The target is a bacterial thioredoxin family protein.

Target sequence: MPAIIKIGKTAVGLFGLEAAVSKLKSLPESDTMPPAEAARKLLDIIGKKNYIPASARDLYLEALAGVWMEKHAPAGRERKRHLEIRILGPGCESCNRLEKTILSILDQKNIAADIHHVKDLDSIWRYEVFHTPALVINDEVLFAGRIPSRVKLENWIVELAEECSMPDHN

Starting minibinder sequence: SEALKKLTDEQRLDLMFAIYEILRKEKDPKIIKEGMEMMEEIADYISDEFRQKNGDRMFEIQPKYGELLLANQ

The predicted pose of the binder on its target:
């Protein structure tokens, strides 16, 4: 629910969160807004109505990014039940090897996915990663900096693909 | 509302807690919704200065608001 986030073990109600999400969704750039950027904008809006301890700022940002991903449904975007893979990096050799490895895994496992290589530094910074290459699947950052083994990458991709194809529990 | 403009921020926060105490016992969904909307309106009136000085009480009311939201999904 958009008005509730979890901070540690506590469910916290945030005044004005639903309105803030609706306001941000109305912006033309909302379709391309990275979750980290949306979280920062949401935090700024709700910070005028809620007390946000400085020590918990990162926890709030993480939770707000999650709220954005759940409630964001841009016009014209289909969705839904497939992997969106983003490789963040300026096109270095390790970034290109990661892309090739991921493409090989997708082909070998016959998994459909949209794959994008995000090379623009401003776009990369919006995901708030501090090391490249970074891998984001369905808006979750899986790693940044050190590329895991092929086996680990494969296990993550298969697990996430199975989650996308599950009929859901709603 | 005009009544909220006449209150101090401390009175506004006291009112939020009072509304919570009423709503946690309430069974009528319409009354619960109206009360929660009133809590949202009161939050709009509380100044930034008061909120920063009274973080403990603001942090206390936020989980209580969350409790109401969960109970009335």
């Amino acid at each position: 629910m958009p008005a509730i986030i979890k901070i540690g073990k506590t469910a916290v109600g945030l005044f004005g969160l639903e309105a803030a999400v609706s306001k941000l969704k109305s912006l033309p750039e909302s379709d391309t807004m990275p979750p980290a950027e949306a979280a920062r904008k949401l935090l700024d809006i709700i910070g005028k109505k809620n007390y946000i301890p400085a020590s918990a700022r990162d926890l709030y940002l993480e939770a707000l990014a999650g709220v954005w991903m759940e409630k964001h449904a841009p016009a014209g975007r289909e969705r839904k039940r497939h992997l969106e893979i983003r490789i963040l990096g300026p096109g270095c050799e390790s970034c290109n090897r990661l892309e090739k490895t991921i493409l090989s895994i997708l082909d070998q496992k016959n998994i459909a996915a949209d794959i994008h290589h995000v090379k623009d530094l401003d776009s990369i910074w919006r995901y708030e990663v501090f090391h490249t290459p970074a891998l984001v699947i369905n808006d979750e950052v899986l790693f940044a900096g050190r590329i895991p083994s092929r086996v680990k990458l494969e296990n993550w991709i298969v697990e996430l693909a199975e989650e996308c194809s599950m009929p859901d529990h709603n | 509302s005009e009544a909220l403009k006449k209150l101090t921020d401390e009175q506004r926060l006291d009112l939020m807690f009072a509304i919570y105490e009423i709503l946690r016992k309430e069974k009528d969904p319409k009354i619960i919704k109206e009360g929660m909307e009133m809590m949202e309106e009161i939050a709009d009136y509380i100044s930034d200065e008061f909120r920063q000085k009274n973080g403990d009480r603001m942090f206390e009311i936020q989980p209580k608001y969350g409790e109401l939201l969960l109970a009335n999904q």

All structures and outcomes here come from computed predictions, not from measurement.

Is predicted binding worse or better with p.Glu40Asp? Neither; it is about the same. The substitution shortens an acidic side chain in the binder's third helix. Neither design has a reliable placement on the target, so there are no contacts to compare, and the starting design remains the incumbent.

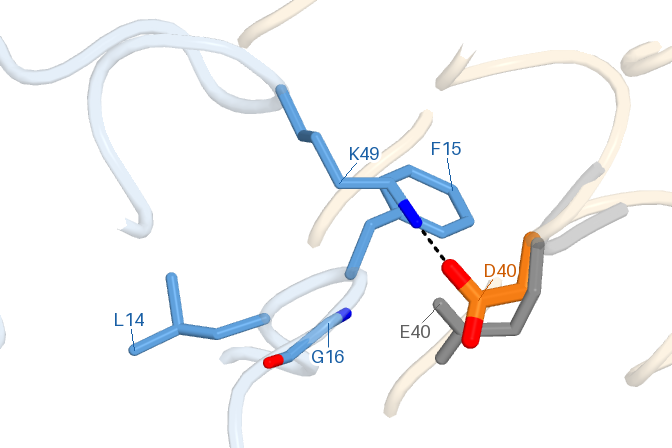
The p.Glu40Asp substitution (old side chain gray, new orange) with target Leu14, Phe15, Gly16 and Lys49 (blue). The close-ups each come from a single predicted structure, whose polar contacts are dashed; some don't hold up in repeat predictions, and the text doesn't count them.

Is the binder improved by p.Gln62Asn? It appears so, with a large predicted gain. The binder now docks convincingly. Asn62, in its fifth helix, rests against target Val12 and hydrogen-bonds to target Asn50 and the backbone of target Gly13, the latter partly through its own backbone. The shorter amide probably suits these close partners. This variant becomes the incumbent.

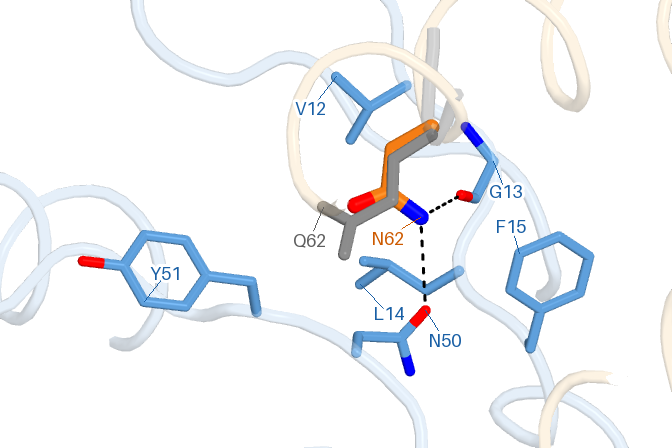
The p.Gln62Asn substitution with target Val12, Gly13 and Asn50, the old binder overlaid on the new pose.

Is p.Ile61Leu with p.Leu69Met a predicted gain, a loss or neutral? A loss. In the fifth helix, Leu61 meets target Phe15 as isoleucine did, while Met69 keeps target Ala3 and Ile4 and adds Pro2. These contacts do not explain the decline, and neither substitution can be singled out.

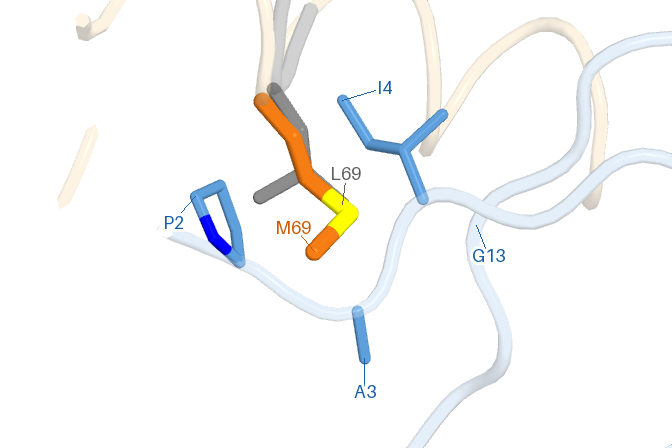
The p.Leu69Met substitution with target Pro2, Ala3 and Ile4.

Is the variant with p.Ala43Tyr and p.Gly55Leu expected to bind less well than the incumbent? Yes, far less well. Binder Ala43, in the third helix, lies against target Phe15, and binder Gly55, in the fifth, grazes target Tyr51. With both enlarged, the docking becomes uncertain. Crowding at either site could be responsible.

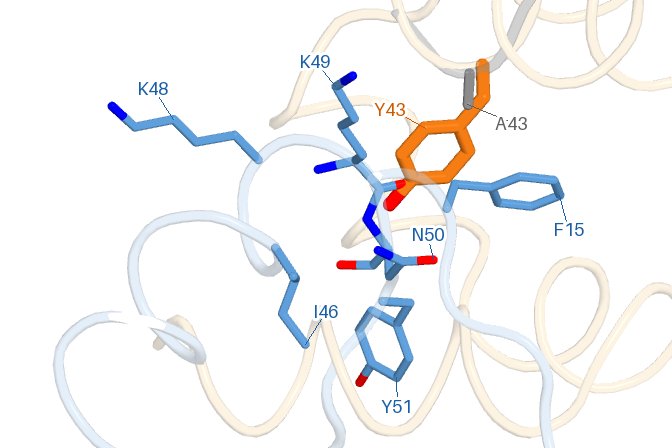
The p.Ala43Tyr substitution with target Phe15 and Lys49, the variant overlaid on the earlier pose.

Does p.Gly66Ala make predicted binding worse or better? Better. Gly66, in the binder's fifth helix, only brushes target Ile4, Val12 and Gly13. Alanine settles against the target's strand residues Ile4, Ala11 and Val12, and binder Phe59 gains contact with Val12 too. The methyl group likely fills a small hydrophobic gap and may steady the helix. This variant is the new incumbent.

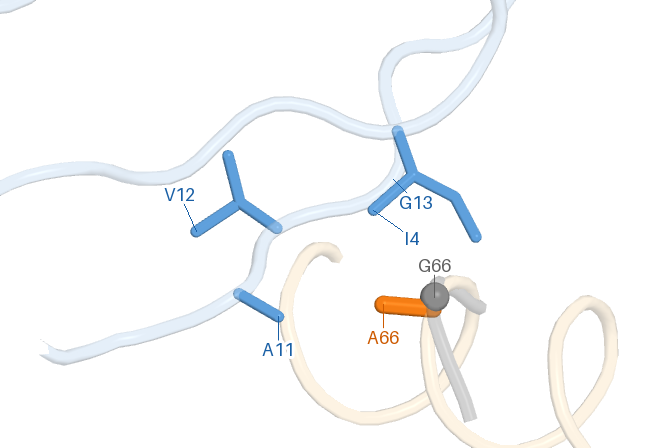
The p.Gly66Ala substitution with target Ile4, Ala11, Val12 and Gly13.

Does p.Arg51Asp improve the binder? It appears not; predicted binding worsens sharply. Arg51, in the binder's fourth helix, hydrogen-bonds to the backbone of target Gly47 and Lys48 and lies along target Lys48 through Tyr51. Aspartate is short and cannot donate hydrogen bonds to backbone carbonyls, which may be why no dependable pose remains.

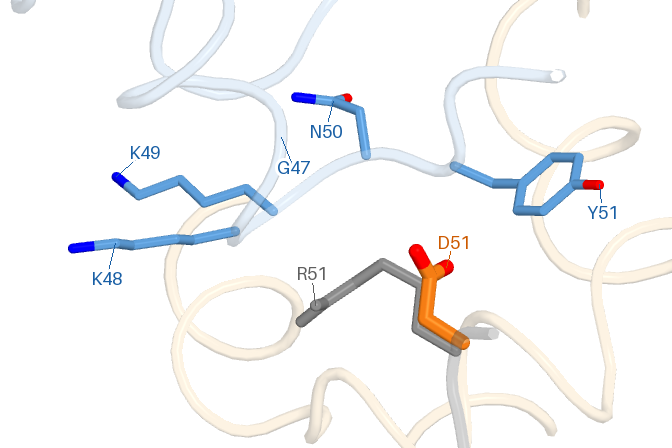
The p.Arg51Asp substitution with target Gly47 through Tyr51.

Do p.Arg51Lys and p.Asn62Phe together give a predicted gain, a loss or no change? A large loss. Binder Lys51 bonds to the backbone of target Lys48 and Asn50 but loses Gly47 and keeps only Tyr51 as a packing partner. Binder Phe62 touches more of the target, adding Phe15 and Tyr51, yet retains only the backbone-to-backbone hydrogen bond with Gly13. Binder Glu40 also loses its bond to target Gly16. The added packing seems a poor trade for the polar contacts, though the two effects cannot be separated.

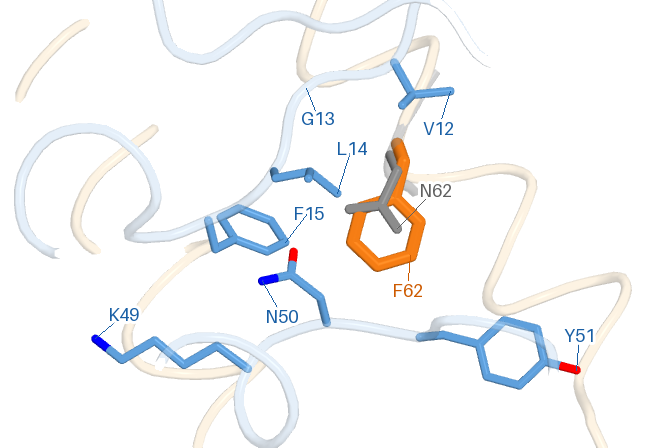
The p.Asn62Phe substitution with target Val12, Gly13, Phe15, Asn50 and Tyr51.

Is the p.Ala3Glu variant predicted to bind less well than the incumbent? No, about as well. This position in the binder's first helix makes no lasting contact with the target as either residue, so the new charge probably goes unnoticed. The incumbent stays.

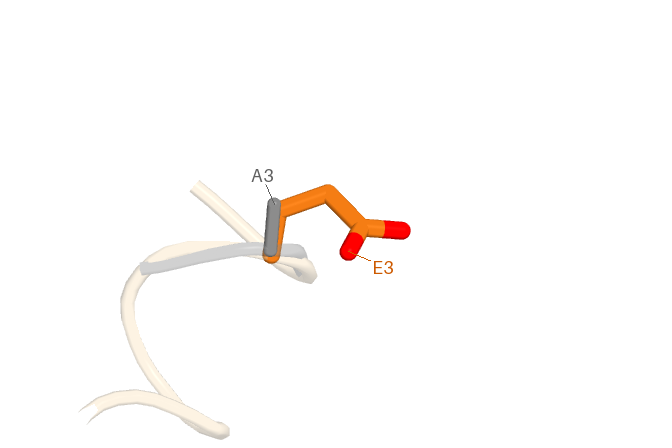
The p.Ala3Glu substitution, the old binder overlaid on the new pose, with no target residue close enough to draw.

Is modelled binding worse or better with p.Gln73Tyr? Worse. The binder's last residue sits in a loop and touches target Met1 as either glutamine or tyrosine. The contacts leave the decline unexplained.

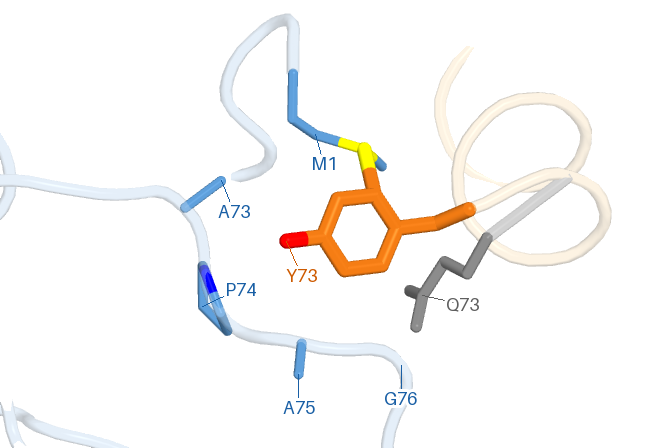
The p.Gln73Tyr substitution with target Met1 and Ala73 through Gly76, the old binder overlaid on the new pose.

Is the binder improved by p.Leu69Phe? It appears not; predicted binding is much worse. Phenylalanine meets target Ala3 and Ile4 as leucine did, but binder Phe59 loses target Val12. The rigid ring may disturb how the fifth helix sits.

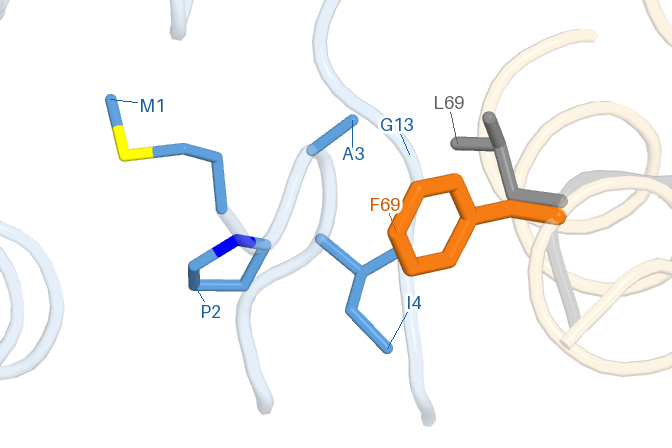
The p.Leu69Phe substitution with target Pro2, Ala3 and Ile4.

Is p.Gly55Arg a gain, a loss or neutral for predicted binding? A large loss. Arginine presses against target Tyr51, which glycine only skimmed, but the binder shifts and its Met58 loses that same ring. Together with the earlier variant carrying leucine here, this suggests little room for a large side chain.

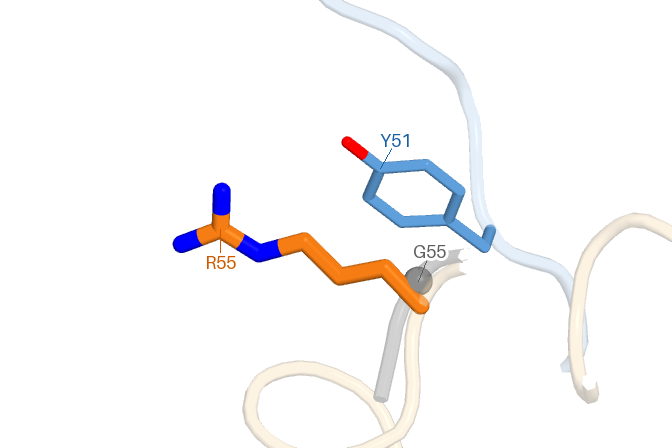
The p.Gly55Arg substitution with target Tyr51.

Is the variant with p.Asp44Glu and p.Ile61Leu expected to bind less well than the incumbent? Yes, far less well. Asp44, in the binder's third helix, forms a salt bridge with target Lys49, and binder Ile61 contacts target Phe15. The variant preserves charge and hydrophobicity but has no trustworthy placement. Side-chain length or shape may matter, though neither substitution is tested alone.

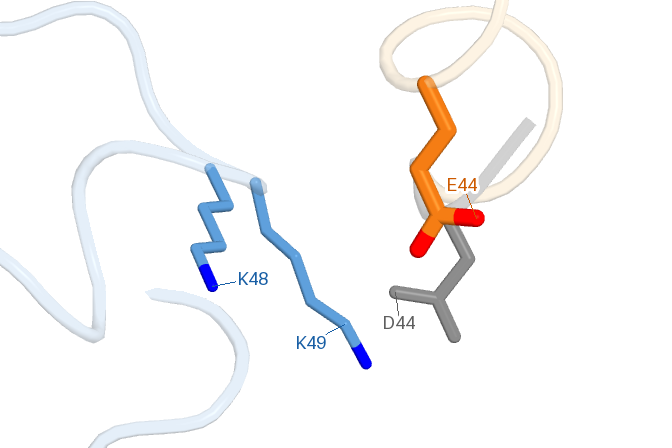
The p.Asp44Glu substitution with target Lys48 and Lys49.

Does p.Ala66Phe make predicted binding worse or better? Much worse. Binder Ala66 fits against target Ile4, Ala11 and Val12, whereas phenylalanine leaves the docking unresolved. Since alanine also beats glycine, the space probably holds a methyl group but not a ring.

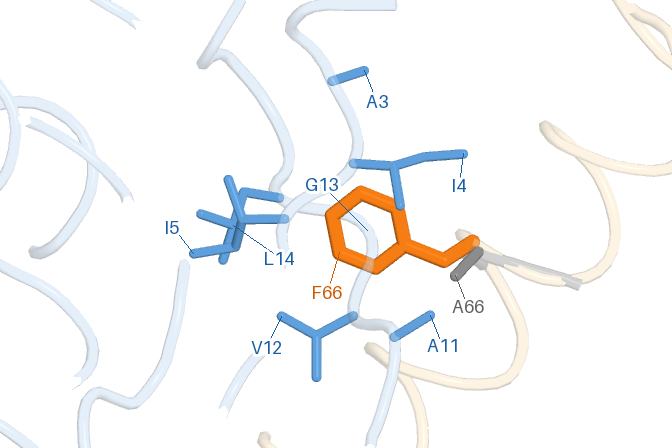
The p.Ala66Phe substitution with target Ile4, Ala11 and Val12, the variant overlaid on the earlier pose.

Does p.Tyr65Leu improve the binder? It appears not; predicted binding falls steeply. Tyr65, in the binder's fifth helix, covers target Gly13, Leu14 and Phe15, and with leucine no clear pose emerges. A broad, flat ring plausibly covers this loop better than a smaller, branched side chain.

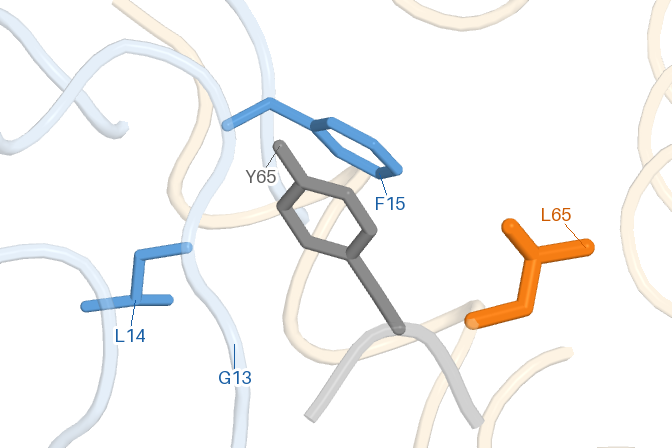
The p.Tyr65Leu substitution with target Gly13, Leu14 and Phe15, the variant overlaid on the earlier pose.

Does p.Glu40Leu bring a predicted gain, a loss or no change? A large loss. Binder Glu40 leans on target Phe15 and hydrogen-bonds to the backbone of target Gly16. Leucine's side chain cannot form that bond, and the binder's placement becomes doubtful. The site seems to need a polar group.

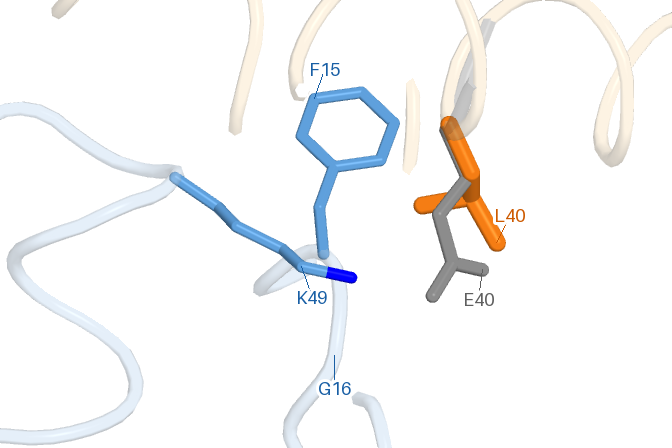
The p.Glu40Leu substitution with target Phe15, Gly16 and Lys49, the variant overlaid on the earlier pose.

Is the variant with p.Glu40Asp and p.Pro63Val predicted to bind less well than the incumbent? No, it is predicted to bind better. Binder Asp40 keeps target Phe15 and trades the Gly16 bond for a salt bridge and a backbone hydrogen bond to target Lys49. Binder Val63 only skims target Thr10, Ala11 and Val12, where proline rested on Thr10 and Val12, but removing proline may relax the fifth helix.

Elsewhere, binder Ala43 gains target Lys49 and binder Arg51 bonds to the backbone of target Asn50, while binder Phe59 and Ile61 lose target Pro53 and Phe15, respectively. Neither substitution earns sole credit, since p.Glu40Asp was tested alone only before the binder docked reliably. Both are kept.

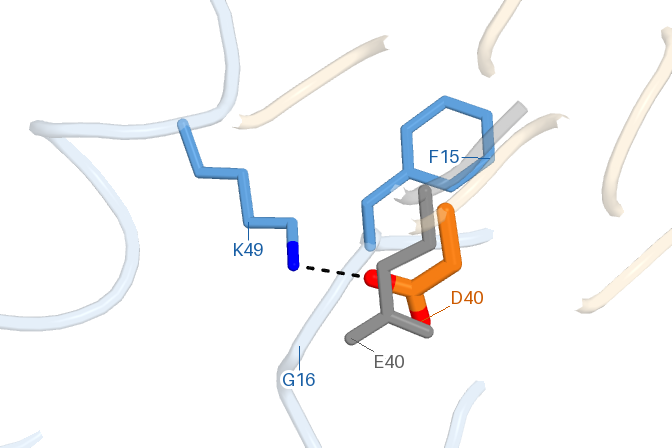
The p.Glu40Asp substitution with target Phe15, Gly16 and Lys49.

This last variant is the best overall. It carries p.Glu40Asp, p.Gln62Asn, p.Pro63Val and p.Gly66Ala, has a confidently modelled interface, and is predicted to bind far better than the starting design.

Final sequence: SEALKKLTDEQRLDLMFAIYEILRKEKDPKIIKEGMEMMDEIADYISDEFRQKNGDRMFEINVKYAELLLANQ

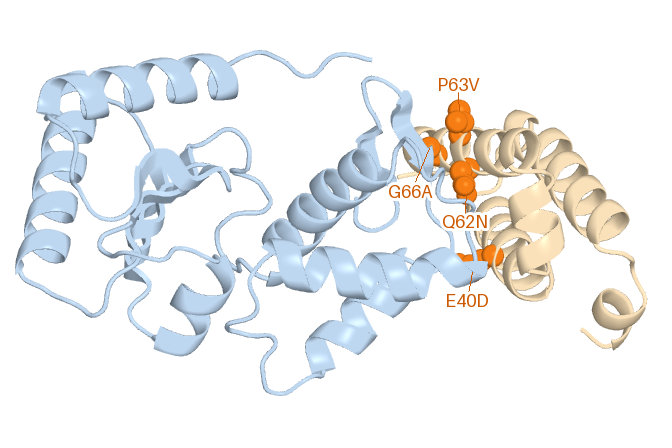
The final complex, with the target pale blue, the binder pale orange and the side chains that differ from the start as orange spheres.

The predictions favor a binder that lays its fifth helix along the target's N-terminal strands and the loop after them. That helix does best with a short amide at 62 for target Gly13 and Asn50, an aromatic ring at 65 over target Gly13 through Phe15, alanine at 66 against target Ala11 and Val12, and leucine at 69 against target Ala3 and Ile4. Nearby, the favored design sets binder Asp40 and Asp44 against target Lys49, binder Arg51 along the backbone of target Gly47, Lys48 and Asn50, and binder Met16, Met39 and Ala43 around target Phe15.

The predictions disfavor large side chains at binder position 55, rings at 66, 69 and 73, leucine at 40 or 65, and aspartate at 51. Touching more target residues is no guarantee of a predicted gain; close fit and well-placed hydrogen bonds appear to count for more.